The target was prophage baseplate assembly protein V: MTPDIDRRISRALAGIRQAFRGVLGLTSNGAASQLAQVEGLADEPLPDLELFQQFGFSSNPPPGTAVVVLPLGGKTSHGIIIATENGQFRVQGLAPGETAVFNAFGDTFV

The starting antibody Fv, with heavy (HC) and light (LC) chains each numbered sequentially, was: VH: QVQLQQSGTELVMPGASVKMSCKASGYTDPYATYHWVKQRPGQGLEWIGSIFPYEGIISHNEKFKGKATLTVDESSSTAYMQLSSLTSEDSAVYFCSRRDLSTGGMAYWGQGTSVTVSS VL: DIVLTQSPAILSVSPGERVSFSCRASQNVYSYFHWYQQRTNESPRLIIKYVIAPESGIPSRFSGSGSGTDFTLSINSVESEDIADYYCQQDRSKPWTFGGGTKLELK

Co-folded model of the target and the binder:
Amino acid sequence: MTPDIDRRISRALAGIRQAFRGVLGLTSNGAASQLAQVEGLADEPLPDLELFQQFGFSSNPPPGTAVVVLPLGGKTSHGIIIATENGQFRVQGLAPGETAVFNAFGDTFV
Amino acid sequence: QVQLQQSGTELVMPGASVKMSCKASGYTDPYATYHWVKQRPGQGLEWIGSIFPYEGIISHNEKFKGKATLTVDESSSTAYMQLSSLTSEDSAVYFCSRRDLSTGGMAYWGQGTSVTVSS
Amino acid sequence: DIVLTQSPAILSVSPGERVSFSCRASQNVYSYFHWYQQRTNESPRLIIKYVIAPESGIPSRFSGSGSGTDFTLSINSVESEDIADYYCQQDRSKPWTFGGGTKLELK
């Protein structure tokens, strides 16, 4: 009984692709949804992922930006980008409680 | 910072095998992918294959299946490529490169291993 | 296999001139497209990744452009240290392929 339950749990978990890191390529920014090209683990190309951003903020992150991909329903074909980070351009050295809005061209609102 | 050090020049007889190494030093991205590239004298670059150590995934250019065997020793951060059944067409410089997942792109390259197959 | 065709085979320029390198893909490679520099007796060096993004430490005179199947690498003012072979590369579809290269030389 216990080994059969363990086997069923292991099988179910193996069928769910977990969130993973990738690198952003170019983003199509002209439609209602931003679609992005991502390079995932083991050089996996992922050419049509939706880039979700918080309502009220819109950006076209430069290629080379790190991303987190969430496969909806555990499937890569339904993956969305839920987070972005770019160490080259992020504003560093903020004190606790400070916030910055920035772009890749040196413009910063603090 | 990150450096890839390849093993030295190989002069070998036709039909022999050679195993070359590519040792990474400095920061090690646990999700890095190692690539191998061939360059014959005076010619361009040809992708041989890659190895992704985290999941043990190996990809080959079909032209090099059976010719090249890719392995990795994660404890020493060293990738290996073995070339078998050498012919004069295998005389080339062989580069290793590494793509880190955090930044993308094959940004790190070894100095190359020269293989000469004597006739 | 995706074929990358680079033209011209050789570019001869004077220092300070603007140059452009062309690479055409046999099918759409999206942004899975990169440029490398290789000086004589050296390893390849990544200069532009994902069509437009300079690798860290690459001088600002280098830029990339293009989309889909037609791509361009530009140097807006050539310096003597830029004398090298330049290769385009795609990783959209295995096997990964390189272009045949364009040699940049000084007049």

All structures and effects on binding here were computed, and none was tested by experiment.

With HC L101->I + LC Y32->F engineered into the starting Fv, the target was predicted to find it a tighter partner. In CDR-H3, isoleucine kept leucine's contacts with target R21 and L41 and also reached G22. In CDR-L1, losing the hydroxyl removed the hydrogen bonds to the target backbone at V38 and L46, but the ring stayed against Q37, V38, E39 and P45 and added packing with L46 and P47. This variant could not show which swap mattered, and both went forward in the running best design, the incumbent.

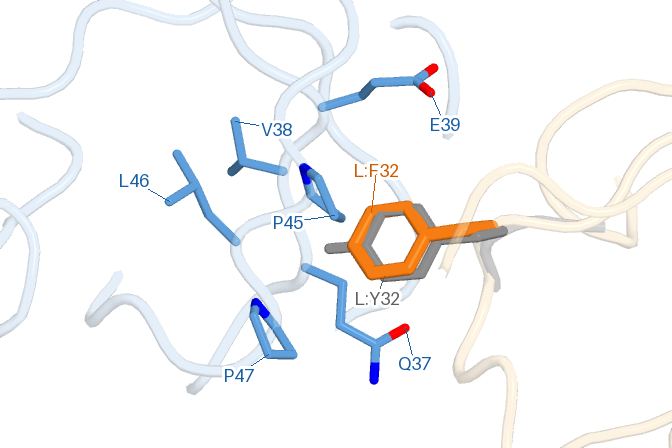
LC Y32->F is shown with the old side chain in gray, the new one in orange, and target Q37, V38, E39, P45, L46 and P47 in blue. In every panel, a dashed line is a polar contact in that particular model; the text goes by what most predictions agree on, which may be fewer bonds.

Applied to the incumbent, LC F32->I disfavored predicted binding. Of the target patch the ring had covered, Q37 to E39 and P45 to P47, isoleucine reached only E39, and nearby LC Y30 lost target P47 too. A shorter, branched side chain apparently could not replace a broad, flat ring, despite being hydrophobic.

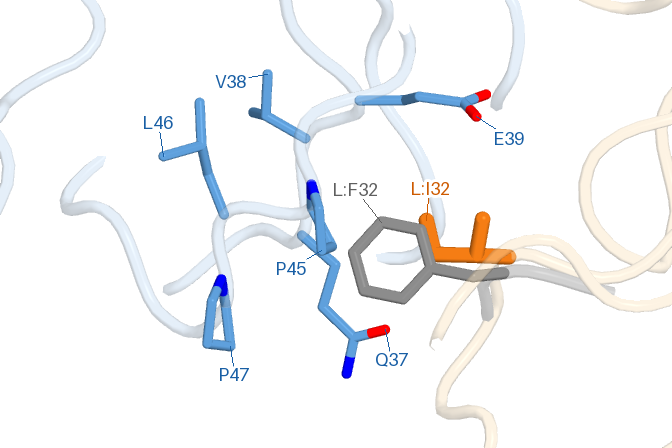
LC F32->I is shown beside target Q37 to E39 and P45 to P47.

Upon HC F52->Y, the complex was predicted to form about as readily. Either ring at this CDR-H2 position lay against target L41 and A42, and the added hydroxyl picked up no hydrogen bond to the target. The incumbent kept its phenylalanine.

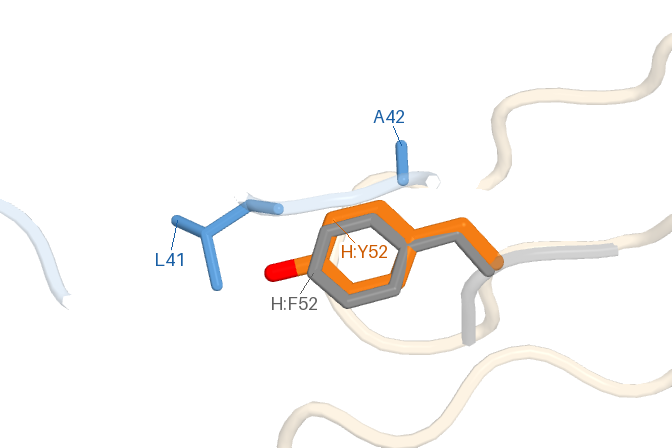
HC F52->Y is shown with target L41 and A42.

A variant carrying HC F52->G + HC T103->S was modeled as a looser partner for the target. Glycine, having no side chain, gave up the packing against target L41 and A42, while HC position 103 in CDR-H3 only grazed target V23 and G64 as either residue. HC Y31 gained contact with target R21, and HC T33 a hydrogen bond to target D43. The missing ring seemed the likelier cause, although the swaps were not separated.

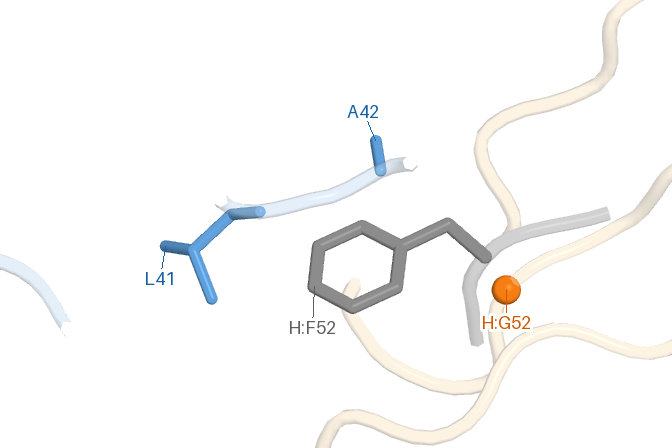
HC F52->G is shown with target L41 and A42.

HC F52->V, applied alone to the incumbent, disfavored computed binding. Valine still met target L41 and A42, but the surroundings shifted. HC Y54 and HC I57 gained contact with target L41, and HC S102 hydrogen-bonded to target R21, while HC T33, HC I101 and LC Y50 lost target D43, G22 and P63, respectively. Together with the tyrosine and glycine variants, this suggested that the site needed a ring's bulk to seat the neighboring loops.

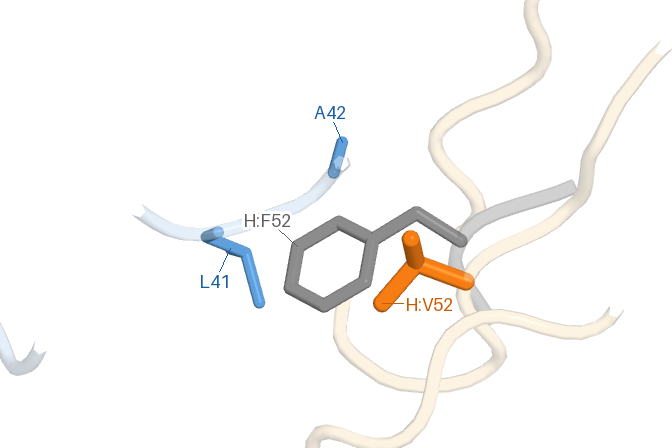
HC F52->V is shown next to target L41 and A42.

Upon LC H34->N, the modeled complex formed less readily. Neither residue at this CDR-L1 position held a consistent contact with the target, so direct contacts did not explain the result. Elsewhere, HC R99 lost its hydrogen bond to the backbone of target E39, LC F32 lost target Q37, and LC Y50 lost target P63. The histidine may have been supporting the residues that did the touching.

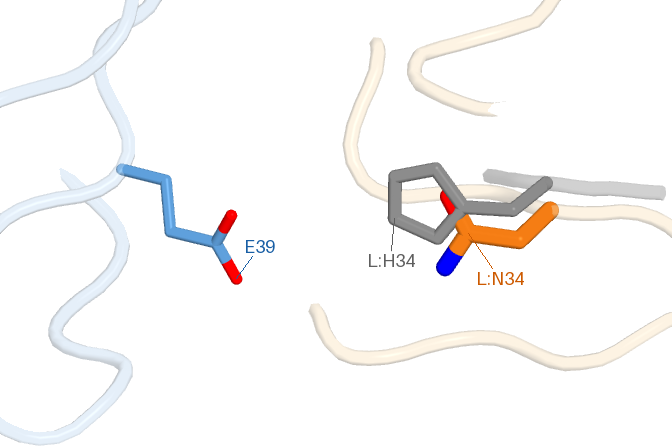
LC H34->N is shown with target E39.

With HC T33->H + HC I101->Q built in, the target was expected to find the Fv a far looser partner. The CDR-H1 threonine had rested against target D43, and the isoleucine against target R21, G22 and L41. The variant could not be placed reliably on the target, leaving no new contacts to interpret. Crowding by histidine or a polar amide in a hydrophobic contact were both plausible, but neither could be singled out.

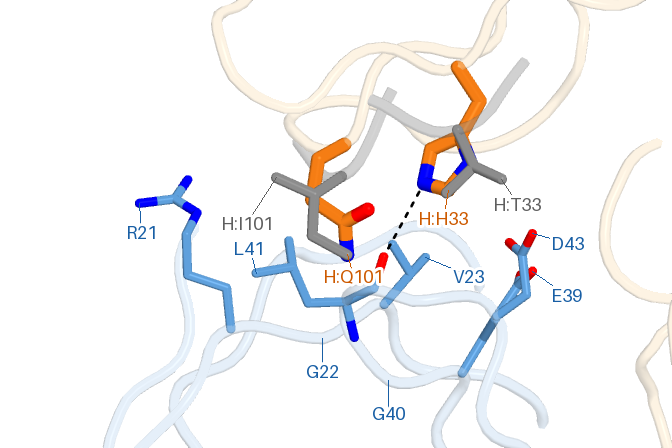
HC T33->H + HC I101->Q is shown with target R21 to V23, E39 to L41 and D43.

Applied to the incumbent, LC Y50->S strongly disfavored predicted binding. This CDR-L2 tyrosine had spanned target V23, G25, E39, P63 and G64 and hydrogen-bonded to E39. Serine merely brushed target L24, G25, L26 and P63. It retained a hydroxyl, but presumably lacked the length to deliver it to that glutamate and the surface to replace the ring.

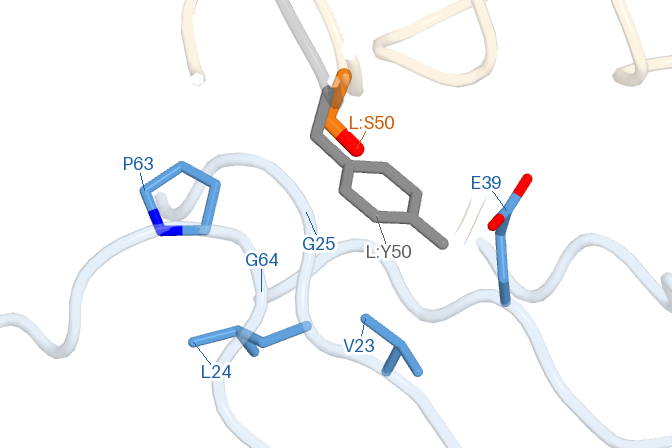
LC Y50->S is shown among target V23 to G25, E39, P63 and G64.

Upon HC Y31->H + LC V51->H, the complex was predicted to form far less readily. Each original residue had leaned on a target leucine, the CDR-H1 tyrosine on L41 and the CDR-L2 valine on L26. No trustworthy bound arrangement emerged for the variant. The more polar histidine may have suited those leucines poorly, but the damage could have come from either swap or both.

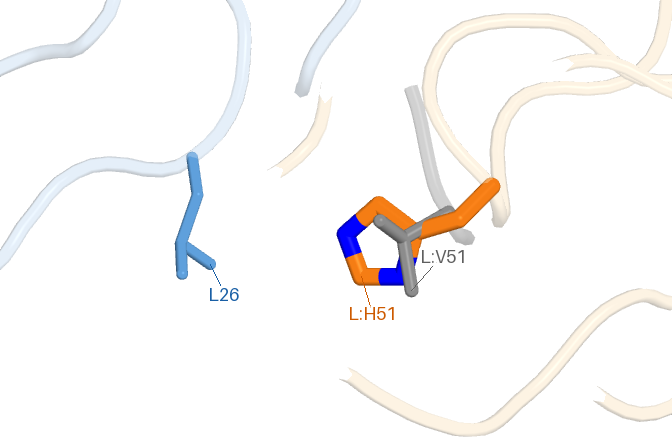
LC V51->H is shown beside target L26.

Engineering in LC Y50->H gave the target a looser partner in the model. Histidine preserved the hydrogen bond to target E39 and the packing against G25 and E39, but fell short of V23, P63 and G64. LC F32 also lost contact with target E39. The penalty was milder than with serine, consistent with a small ring doing part of tyrosine's job.

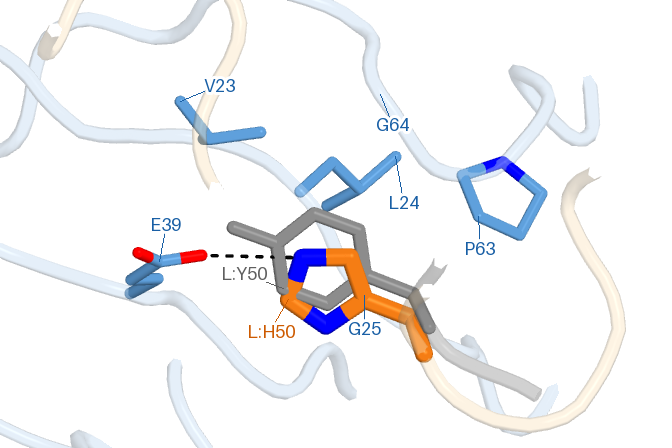
LC Y50->H is shown among target V23 to G25, E39, P63 and G64.

Applied to the incumbent, HC R99->F + HC T103->N was computed to be roughly binding-neutral and was not kept. The CDR-H3 arginine had formed salt bridges with target E39 and D43 and hydrogen bonds to the backbone of E39 and G40, whereas phenylalanine simply lay against E39. Asparagine, like threonine, hardly reached target V23 and G64. HC I101 gained target V23, and HC T33 lost target D43. The contacts did not readily explain this tolerance, though burying charged groups carries a desolvation cost that may have offset the arginine's contribution.

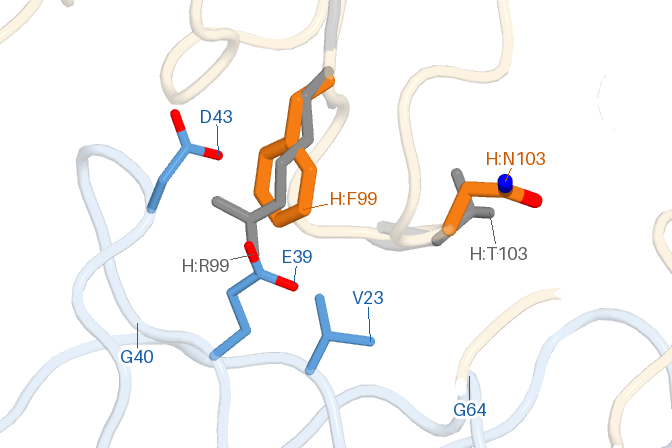
HC R99->F + HC T103->N is shown with target V23, E39, G40, D43 and G64.

Upon HC S102->T, the modeled complex formed about as readily, and serine stayed. Both side chains sat at the fringe of the CDR-H3 contact, skimming target R21, G64 and A66, so the extra methyl group apparently had little to engage.

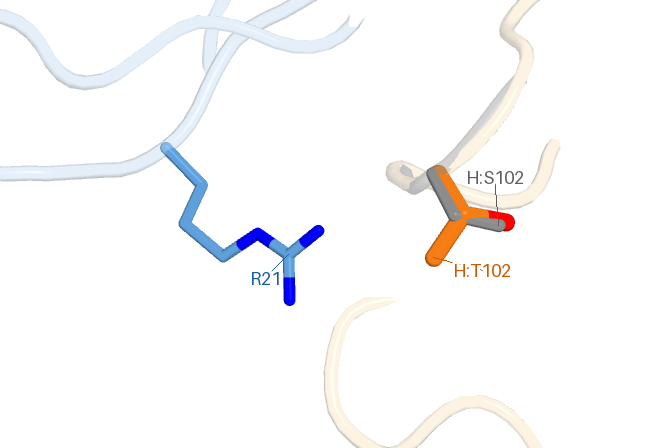
HC S102->T is shown near target R21.

With LC D91->R engineered in, the target was predicted to find the Fv a tighter partner. The CDR-L3 aspartate had placed a negative charge close to target E39, and arginine turned that pairing into a salt bridge. Relief of repulsion, the new attraction or both probably accounted for the gain, which came even though LC Y50 lost target P63 and G64. This variant became the incumbent.

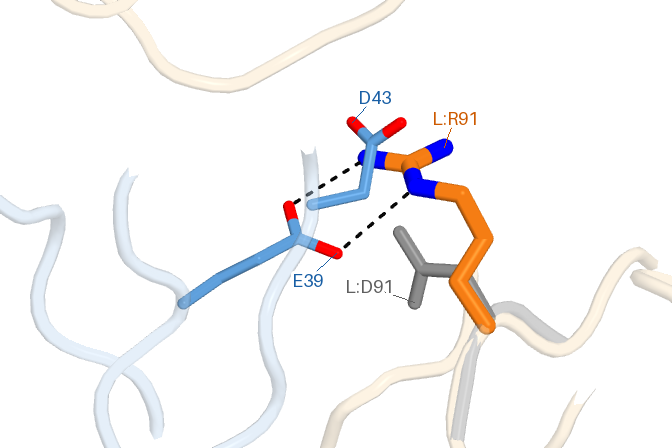
LC D91->R is shown with target E39 and D43.

Applied to the new incumbent, LC Y50->E strongly disfavored modeled binding. Glutamate touched target G25, E39 and P63, but lost tyrosine's V23 contact and hydrogen bond to E39, and set a like charge beside that acid. HC R99 also stopped packing against target E39. A new hydrogen bond from LC H34 to target E39 and a salt bridge from LC R91 to target D43 did not compensate. Repulsion likely compounded the loss of the ring.

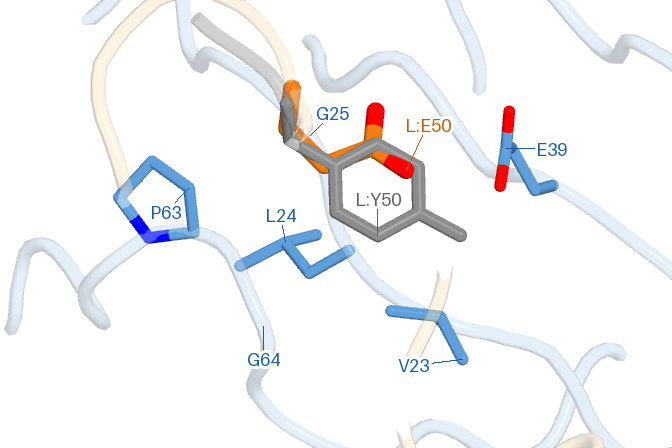
LC Y50->E is shown among target V23 to G25, E39, P63 and G64.

Upon LC I52->R, the complex was expected to form about as readily. The CDR-L2 isoleucine had touched target L26 and P63, and arginine retained only P63 without finding a salt bridge. That leucine contact seemed dispensable, perhaps because LC S31 and LC V51 also covered it. The incumbent was unchanged.

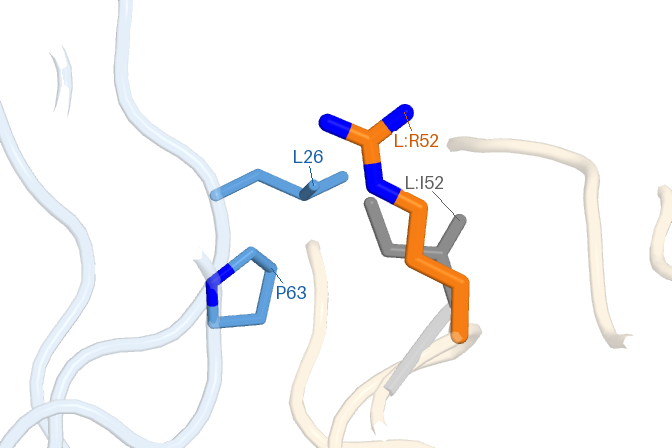
LC I52->R is shown with target L26 and P63.

Building in HC S102->G + LC Y50->W made the Fv a looser predicted partner. HC position 102 remained marginal, brushing target G64 instead of R21. Tryptophan added target L24 and P63 to tyrosine's V23, G25 and E39, but dropped the hydrogen bond to E39. Around it, LC S31 lost its backbone hydrogen bond to target Q37, LC F32 lost target E39, HC I101 traded target L41 for V23, and LC R91 gained a salt bridge to target D43. The larger ring may have unsettled the fit, though a more flexible CDR-H3 could also have contributed.

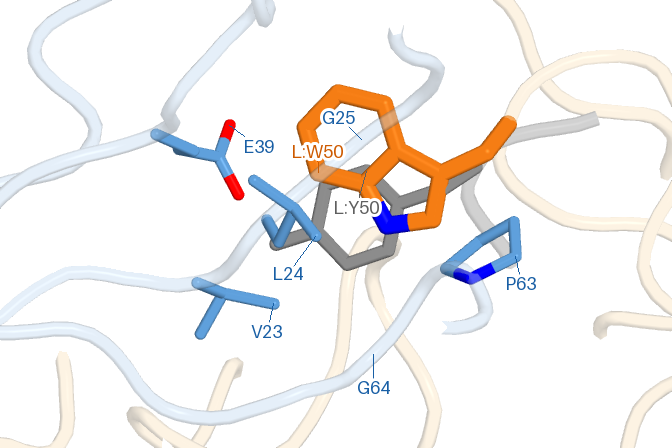
LC Y50->W is shown among target V23 to G25, E39, P63 and G64.

Applied to the incumbent, HC I101->P disfavored computed binding. Isoleucine at this stage touched target R21 and L41, and proline held only L41. With its side chain tied back to the backbone, proline probably lacked the reach, and it may also have constrained the loop.

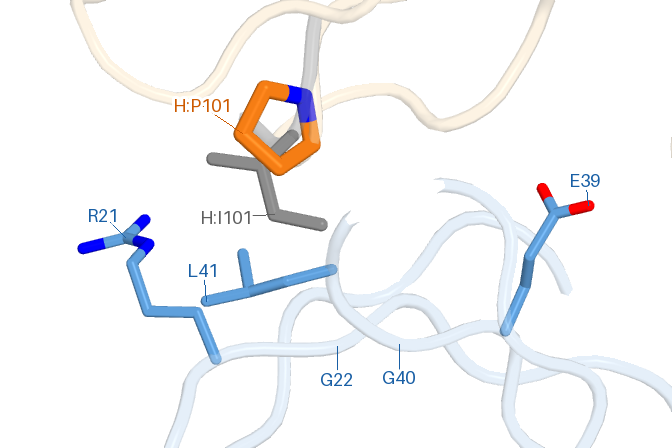
HC I101->P is shown with target R21, G22 and E39 to L41.

Upon the reversion LC F32->Y, the complex was predicted to form about as readily, so phenylalanine stayed. Tyrosine recovered its hydrogen bonds to the target backbone at V38 and L46 and gave up packing with L46 and P47, apparently an even trade. This hinted that HC L101->I had driven the first variant's gain, although the background now included LC R91.

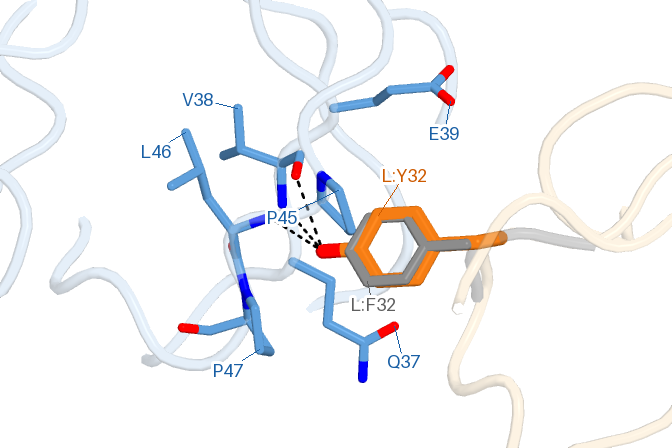
LC F32->Y is shown beside target Q37 to E39 and P45 to P47.

The best design overall carried HC L101->I + LC Y32->F + LC D91->R and was predicted to bind far better than the start, with a confidently modeled interface. Its sequence was: VH: QVQLQQSGTELVMPGASVKMSCKASGYTDPYATYHWVKQRPGQGLEWIGSIFPYEGIISHNEKFKGKATLTVDESSSTAYMQLSSLTSEDSAVYFCSRRDISTGGMAYWGQGTSVTVSS VL: DIVLTQSPAILSVSPGERVSFSCRASQNVYSFFHWYQQRTNESPRLIIKYVIAPESGIPSRFSGSGSGTDFTLSINSVESEDIADYYCQQRRSKPWTFGGGTKLELK

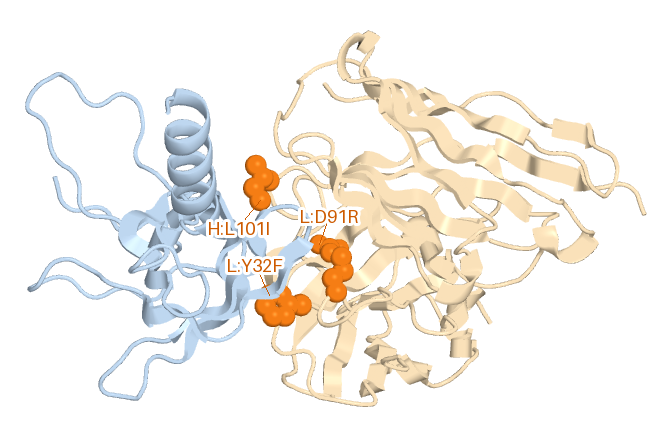
The whole final complex is shown with the target in pale blue, the binder in pale orange, and side chains differing from the start as orange spheres.

The predictions favored a binder that surrounded target E39 with rings and complementary charge. That meant tyrosine at LC 50 for both packing and a hydrogen bond, phenylalanine or tyrosine at LC 32 across target V38, E39 and P45, and arginine in place of aspartate at LC 91. Around target L41, they favored phenylalanine or tyrosine at HC 52 and an aliphatic side chain such as isoleucine at HC 101. Histidine was worth keeping at LC 34 despite its lack of a stable target contact. HC 102 and LC 52 each tolerated a swap, as did HC 99 and HC 103 when changed together.

The swaps to avoid, by the same predictions, were those that shrank LC Y50 or put an acid beside target E39, replaced the rings at LC 32 or HC 52 with smaller aliphatic residues, or placed proline at HC 101. Tryptophan at LC 50, glutamine at HC 101 and histidine at HC 31, HC 33 or LC 51 also looked risky, though each was seen only alongside another swap.